The target, a WXG100 family type VII secretion target: MTQIKLDKSIAEDLITSKLRILQQNIDEILNRWNESSAKDFLEKARTGIYKNAEDDAVELHQFLLDYSKLQDILNTL

The starting design, an 82-residue minibinder: SEEEKVKLFAQLAVDDIDANEEVSEKQKEKLKKLLESLNKVIGMSKKEKNAYLEEVMAKMEKIADNEVLLIKLRKHIRVAIE

In silico complex, binder last:
């Protein structure tokens, strides 16, 4: 019976699509602040080098957590 | 009023501290104690308020090395003193 294989393939497609969207969202925030490193951006938001970046930084952090979680799930399918 | 704004945003900061699940209760109490002094900003110049913000954030970083919490606290304190 191939049901588990079909469910896995559907799950992989959905996770991969979400990872791409998350990466796009991460890149959009980093580009808005002319940064290439999430770590550097978060540090600059924390220290106030970037003014008014706090909401974007919290959102970026959540995207990074979601990305990592989904990547872990994908790797265990 | 300035006093009411400081009180409101200090409470928002306390709420974010209490909601955090990664820092210890001891760290939370120390962070909240720093917020008790936020009323000192009332009547300060803009330059003095900015210096106060950086000083208090440096103290908070020594208490808890939690990047997202520190970012949230910076926002609430910055808005409180603007």
């Amino acid at each position: 019976m191939t049901q588990i294989k079909l469910d896995k393939s559907i799950a992989e497609d959905l996770i991969t699509s979400k990872l791409r969207i998350l990466q796009q969202n991460i890149d959009e925030i980093l580009n808005r602040w002319n940064e290439s490193s999430a770590k550097d951006f978060l540090e600059k938001a924390r220290t106030g080098i970037y003014k008014n970046a706090e909401d974007d930084a919290v959102e970026l952090h959540q995207f990074l957590l979601d990305y990592s979680k989904l990547q872990d799930i994908l790797n265990t399918l | 009023s300035e006093e009411e704004k400081v009180k409101l945003f200090a409470q928002l900061a306390v709420d974010d501290i209490d909601a955090n699940e990664e820092v210890s209760e001891k760290q939370k109490e120390k962070l909240k104690k720093l917020l008790e002094s936020l009323n000192k900003v009332i009547g300060m110049s803009k330059k003095e308020k900015n210096a106060y913000l950086e000083e208090v954030m440096a103290k908070m970083e020594k208490i808890a090395d939690n990047e997202v919490l520190l970012i949230k606290l910076r926002k609430h304190i910055r808005v409180a003193i603007e």

The site is mostly helical. The target's Leu42, Ala45, Ala57 and Val58 form a nonpolar patch, bordered by Arg46, His61, the acidic Glu54 and Asp55, and Asn52 in a loop. The binder meets it mainly with its fourth helix.

Every structure and effect described here comes from computer prediction, not from measurement. Each candidate is compared with the reference, the best design so far.

## Candidate 1

Q: The binder's Asn66 lies in a loop and has no steady contact with the target. What comes of swapping asparagine 66 to serine?

A: The predicted effect is positive, and Ser66 enters the reference. Serine makes no lasting contact either, so the contacts do not explain the gain.

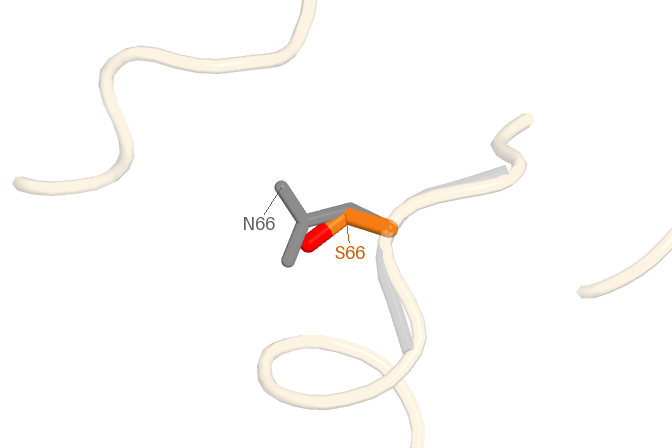
Asparagine 66 to serine, old side chain gray and new orange, with no target residue (blue in close-ups) near enough to draw. Dashes in these pictures mark polar contacts in a single prediction; the description keeps to bonds found in a majority of the models.

## Candidate 2

Q: Take alanine 10 to glycine in the binder's first helix, isoleucine 63 to valine in its third, and alanine 64 to serine and serine 66 to proline in a loop. None of the old residues steadily touches the target. Does changing them matter?

A: Yes, the predicted effect is negative, and the reference stands. No new contacts form. Glycine may loosen its helix, or proline may constrain the loop, but the swaps cannot be separated.

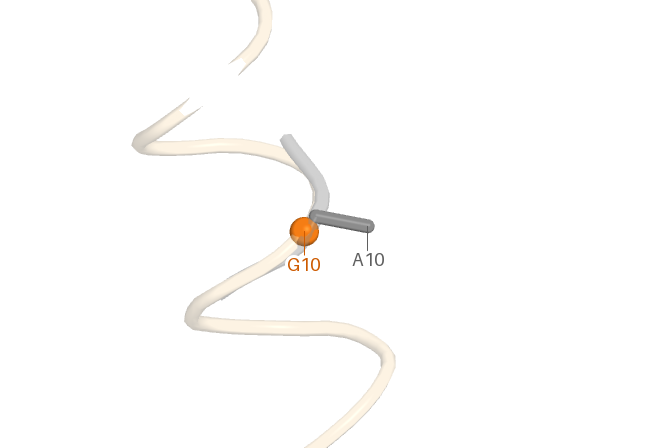
Alanine 10 to glycine, with no target residue nearby.

## Candidate 3

Q: Ile71, in the binder's fourth helix, rests against the target's Ala45, Arg46, Glu54 and Ala57. How does isoleucine 71 to phenylalanine fare?

A: Its predicted effect is strongly negative, and the swap is dropped. The binder cannot be placed reliably, so there are no new contacts to read. This particular design may not adjust to the ring's different shape.

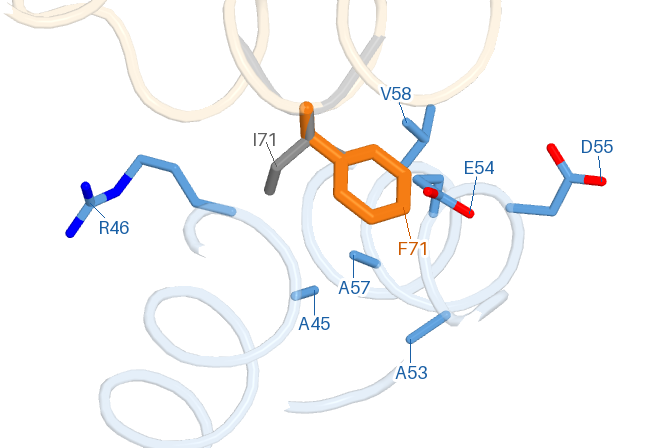
Isoleucine 71 to phenylalanine, overlaid on the reference pose, with target Ala45, Arg46, Glu54 and Ala57.

## Candidate 4

Q: On the same helix, Glu67 touches the target's Leu42 and forms a salt bridge with its Arg46, while Val68 lies against its His61. What about glutamate 67 to lysine with valine 68 to arginine?

A: The pair has a large negative predicted effect and is discarded. No dependable complex emerges. Two added positive charges, one facing target Arg46, plausibly turn attraction into repulsion.

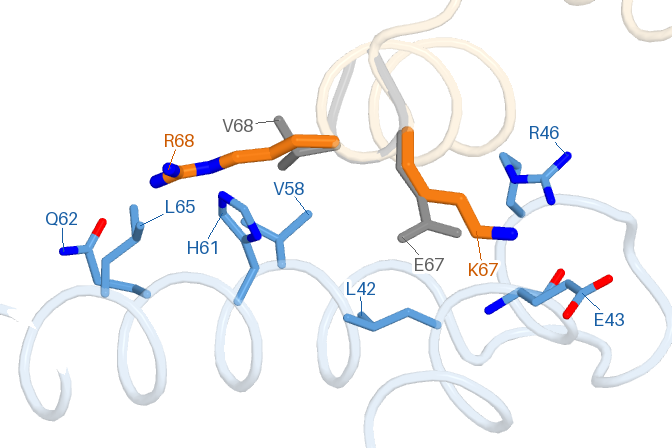
Glutamate 67 to lysine and valine 68 to arginine, overlaid on the reference pose, with target Leu42, Arg46 and His61.

## Candidate 5

Q: The binder's Glu61, in the third helix, and Glu67 both pair with target Arg46. Its Arg74 hydrogen-bonds to the backbone of target Arg46 and Thr47, and its Lys75 pairs with target Asp55. What follows from glutamate 61 to methionine, glutamate 67 to isoleucine, arginine 74 to glutamine and lysine 75 to arginine?

A: The predicted effect is sharply negative, so the reference holds. The binder's position becomes uncertain, perhaps because both acidic partners of target Arg46 are gone, though any of the swaps could contribute.

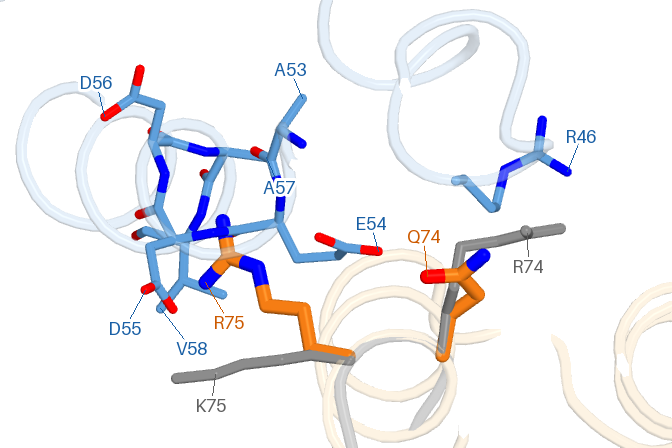
Arginine 74 to glutamine and lysine 75 to arginine, overlaid on the reference pose, with target Arg46, Glu54 and Asp55.

## Candidate 6

Q: Along the fourth helix, Glu67 and Leu70 meet target Arg46, Lys72 touches target Val58, and Arg78 bonds with target Asn52 and Glu54. What if we swap glutamate 67 to aspartate, leucine 70 to phenylalanine, lysine 72 to leucine and arginine 78 to tyrosine?

A: A strongly negative predicted effect rules the set out. Without a trustworthy structure, we can only infer that salt bridges suffer: aspartate has less reach, and tyrosine has no charge.

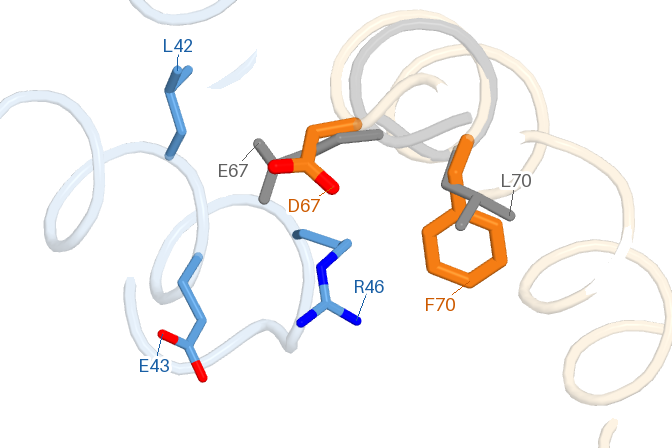
Glutamate 67 to aspartate and leucine 70 to phenylalanine, with target Leu42, Glu43 and Arg46.

## Candidate 7

Q: Leu8, in the binder's first helix, has no steady target contact, while Ile71 sits on target Ala45, Arg46, Glu54 and Ala57. What does leucine 8 to lysine do together with isoleucine 71 to phenylalanine?

A: Here the predicted effect is positive, and both swaps join the reference. Phe71 covers target Leu42, Ala45, Arg46 and Ala57, a largely nonpolar surface that plausibly suits a ring. The binder's Glu67 leaves target Leu42 and Arg46 and hydrogen-bonds to target His61. Only Lys8 separates this design from candidate 3, yet it makes no steady contact, so its influence is unexplained.

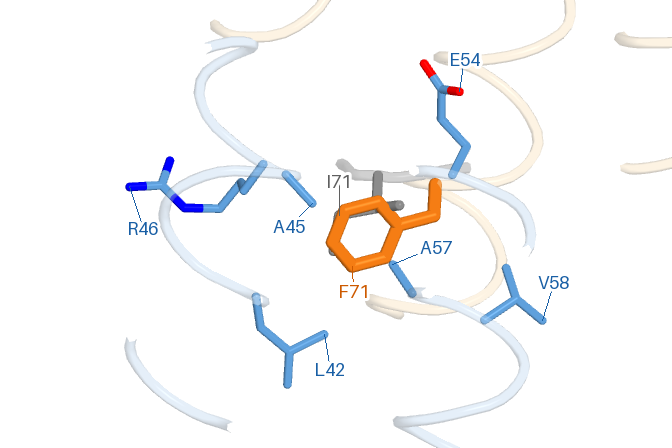
Isoleucine 71 to phenylalanine, with target Leu42, Ala45, Arg46 and Ala57.

## Candidate 8

Q: Now each binder helix gets one swap: phenylalanine 9 to histidine, leucine 38 to methionine, asparagine 50 to glutamate and histidine 76 to glutamine. None of these positions steadily engages the target. Which way does the design move?

A: The predicted effect is positive, and all four are carried forward. The new residues also stay off the target, so any benefit is presumably indirect, perhaps through the binder's fold.

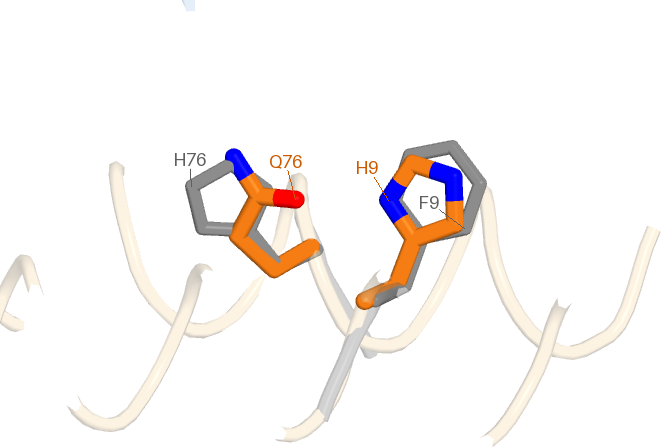
Phenylalanine 9 to histidine and histidine 76 to glutamine, with no target residue in range.

## Candidate 9

Q: The binder's own Glu54, in its third helix, grazes target Thr47 and Gly48. Its Glu67, Lys72 and Lys75 meet target His61, Val58 and Asp55, respectively. What of glutamate 54 to glutamine, glutamate 67 to serine, lysine 72 to isoleucine and lysine 75 to arginine?

A: Together they have a heavily negative predicted effect, and none is kept. No clear binding arrangement appears. Serine may be too short to reach target His61, and arginine may fit differently beside target Asp55.

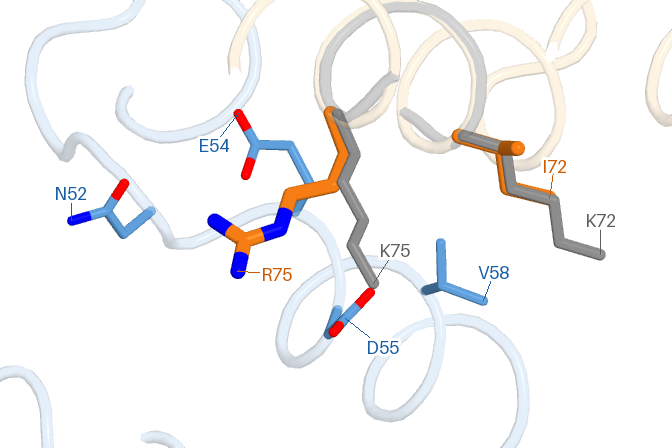
Lysine 75 to arginine and lysine 72 to isoleucine, overlaid on the reference pose, with target Glu54, Asp55 and Val58.

## Candidate 10

Q: The binder's Arg74 hydrogen-bonds to the backbone of target Arg46 and leans on target Glu54. What happens with arginine 74 to leucine alone?

A: The predicted effect is strongly negative, and arginine stays. Leu74 still touches both target residues, but its side chain cannot make the hydrogen bond, and the binder's Glu61 loses its packing against target Arg46. Nonpolar contact apparently cannot replace that polar anchor.

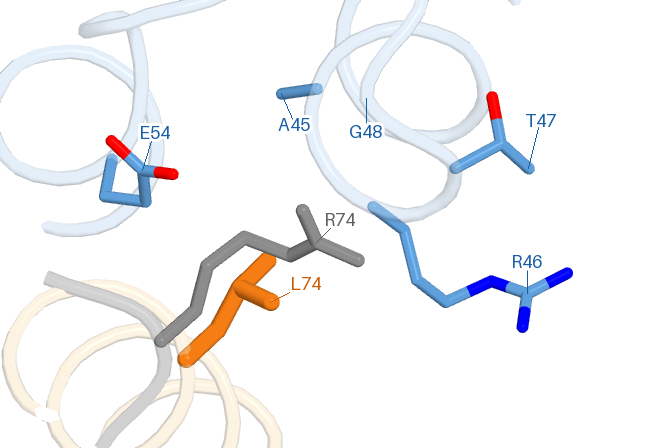
Arginine 74 to leucine, with target Arg46, Thr47 and Glu54.

## Candidate 11

Q: The binder's Phe71 covers the nonpolar patch, and its last residue, Glu82, only brushes target Asn52. How do phenylalanine 71 to asparagine and glutamate 82 to serine turn out?

A: They bring a large negative predicted effect and are set aside. The complex is poorly defined. A small polar amide is probably a poor partner for the patch, although that swap is not tested alone.

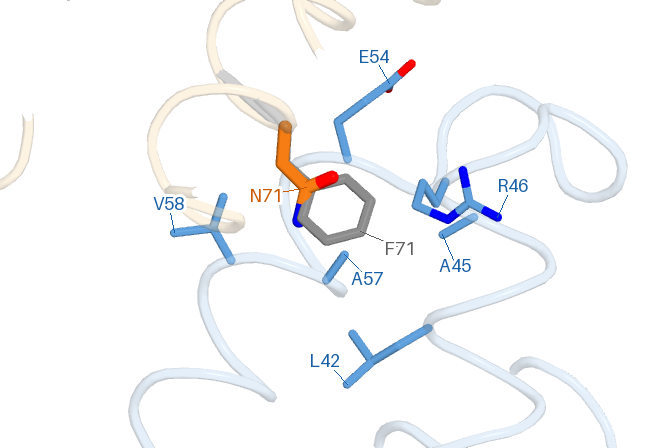
Phenylalanine 71 to asparagine, overlaid on the reference pose, with target Leu42, Ala45 and Ala57.

## Candidate 12

Q: The binder's Glu54 skims target Thr47 and Gly48, Val68 and Lys72 touch target His61 and Val58, and Arg78 holds target Asn52 and Glu54. Where do glutamate 54 to asparagine, valine 68 to serine, lysine 72 to glutamate and arginine 78 to asparagine lead?

A: To a sharply negative predicted effect, leaving the reference unchanged. The binder finds no reliable position. Losing two positive charges near the target's acidic residues is one likely cause, and reduced packing is another.

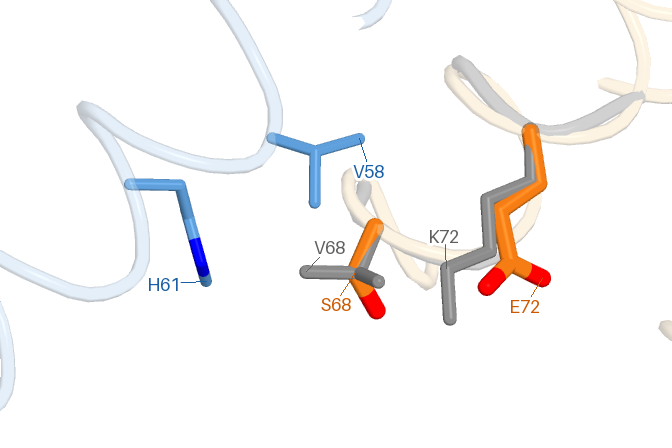
Lysine 72 to glutamate and valine 68 to serine, overlaid on the reference pose, with target Val58 and His61.

## Candidate 13

Q: The binder's Arg78 hydrogen-bonds to target Asn52 and forms a salt bridge with target Glu54. What does arginine 78 to glutamine do by itself?

A: This single swap has a strongly negative predicted effect and is rejected. The new contacts cannot be read with confidence. Glutamine can still hydrogen-bond, which suggests that arginine's charge or length is what matters.

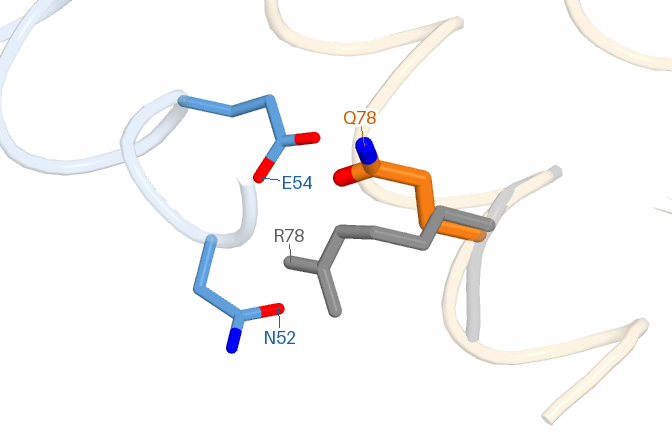
Arginine 78 to glutamine, overlaid on the reference pose, with target Asn52 and Glu54.

## Candidate 14

Q: Consider aspartate 16 to glutamate in the binder's first helix, lysine 30 to glutamine and serine 37 to asparagine in its second, and alanine 64 to serine in a loop. All four positions lack steady target contacts. What would you expect?

A: The predicted effect is about neutral, and the reference is retained. These mild swaps create no contacts, which probably explains why little changes.

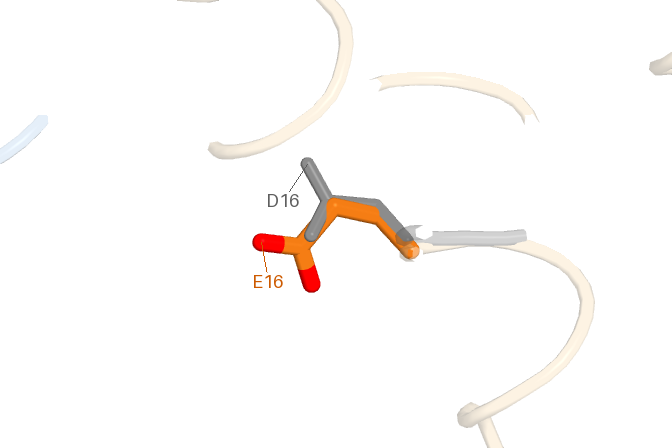
Aspartate 16 to glutamate, with no target residue close by.

## Candidate 15

Q: The binder's Glu61, Lys75 and Arg78 form salt bridges with target Arg46, Asp55 and Glu54, respectively, and its Phe71 lies on the patch. How about glutamate 61 to tyrosine, phenylalanine 71 to isoleucine, lysine 75 to histidine and arginine 78 to serine?

A: The predicted effect is heavily negative, and the set is dropped. No convincing complex forms. Since isoleucine serves in earlier references, the lost charge pairs are the likelier cause.

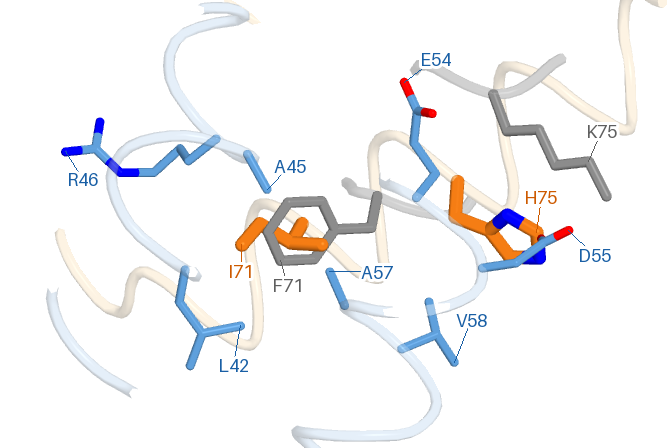
Phenylalanine 71 to isoleucine and lysine 75 to histidine, with target Leu42, Ala45, Glu54 and Asp55.

## Candidate 16

Q: The binder's Arg74 bonds to the target backbone at Arg46, and its Glu82 lies at the fringe, by target Asn52. What results from arginine 74 to valine with glutamate 82 to arginine?

A: The predicted effect is large and negative, so neither is adopted. The binder's placement is unresolved. Valine, like leucine, cannot supply the side-chain hydrogen bond, and an arginine at the chain's end apparently does not compensate.

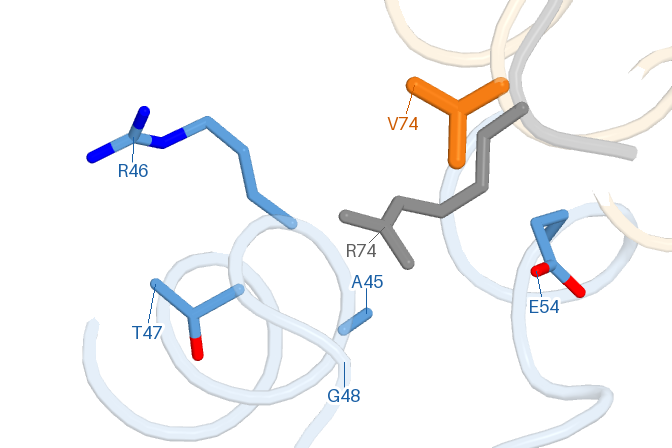
Arginine 74 to valine, with target Arg46, Thr47 and Glu54.

## Candidate 17

Q: The binder's Glu67 hydrogen-bonds to target His61, while its Lys75 lies along target Glu54 and pairs with target Asp55. What do glutamate 67 to glutamine and lysine 75 to serine do?

A: Their predicted effect is strongly negative, and the reference remains. There is no firm structure to inspect. Glutamine might keep a hydrogen bond, but serine cannot keep a salt bridge, making position 75 the stronger suspect.

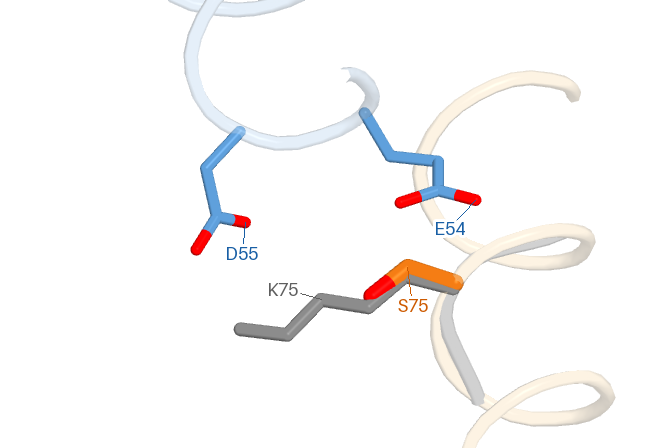
Lysine 75 to serine, overlaid on the reference pose, with target Glu54 and Asp55.

## Candidate 18

Q: With the binder's Phe71 on the nonpolar patch and its Arg78 on target Asn52 and Glu54, how do phenylalanine 71 to lysine and arginine 78 to asparagine fare?

A: A sharply negative predicted effect excludes both. The binding geometry is uncertain, but lysine would bring a positive charge onto the patch beside target Arg46, and asparagine would forfeit the salt bridge.

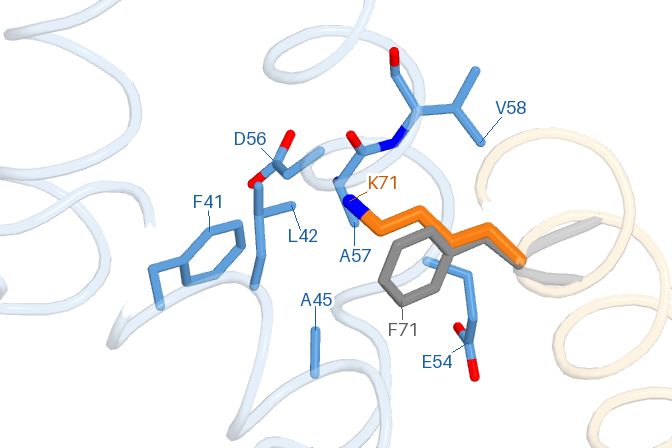
Phenylalanine 71 to lysine, overlaid on the reference pose, with target Leu42, Ala45, Ala57 and Val58.

## Candidate 19

Q: The binder's Glu67 bonds to target His61, and its Phe71 touches target Leu42, Ala45, Arg46 and Ala57. What comes of glutamate 67 to aspartate with phenylalanine 71 to tyrosine?

A: The predicted effect is strongly negative, and neither is kept. Tyr71 retains the ring's contacts, adds target Val58 and hydrogen-bonds to the backbone of target Leu42. Asp67 still touches target His61 but loses the hydrogen bond. That loss, or the cost of burying a hydroxyl, may outweigh the added contacts.

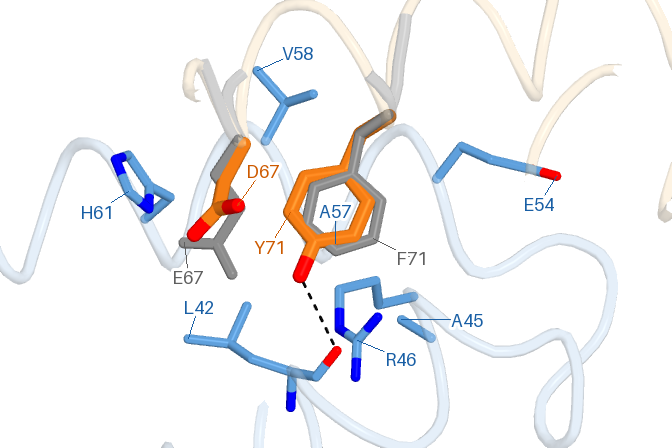
Phenylalanine 71 to tyrosine and glutamate 67 to aspartate, with target Leu42, Val58 and His61.

## The resulting design

The best design overall is candidate 8: SEEEKVKKHAQLAVDDIDANEEVSEKQKEKLKKLLESMNKVIGMSKKEKEAYLEEVMAKMEKIADSEVLLFKLRKQIRVAIE

It carries Lys8, His9, Met38, Glu50, Ser66, Phe71 and Gln76. Against the start, their combined predicted effect is strongly positive, and the interface is modelled with confidence.

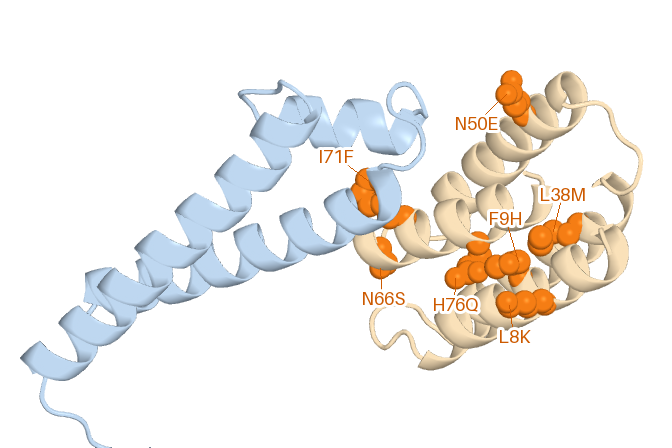
The whole final complex, target pale blue and binder pale orange, with side chains that differ from the start as orange spheres.

## What this target wants

The predictions favor a helix with a nonpolar residue at binder position 71, flanked by long charged side chains. Isoleucine serves there, while phenylalanine is favored only once Lys8 is present. Single swaps give the clearest support to the binder's Arg74, which bonds to the backbone of target Arg46, and Arg78, which engages target Asn52 and Glu54.

Combined swaps suggest, less firmly, keeping the binder's Lys75 for target Asp55, Glu61 for target Arg46, Glu67 and Val68 for target His61, and Lys72 for target Val58. The predictions disfavor shortening or neutralizing the charged anchors, and every candidate with a polar group at position 71 fares poorly, though always alongside another swap. Positions away from the interface leave more room for change, but the set that puts glycine in a helix and proline in a loop is disfavored too.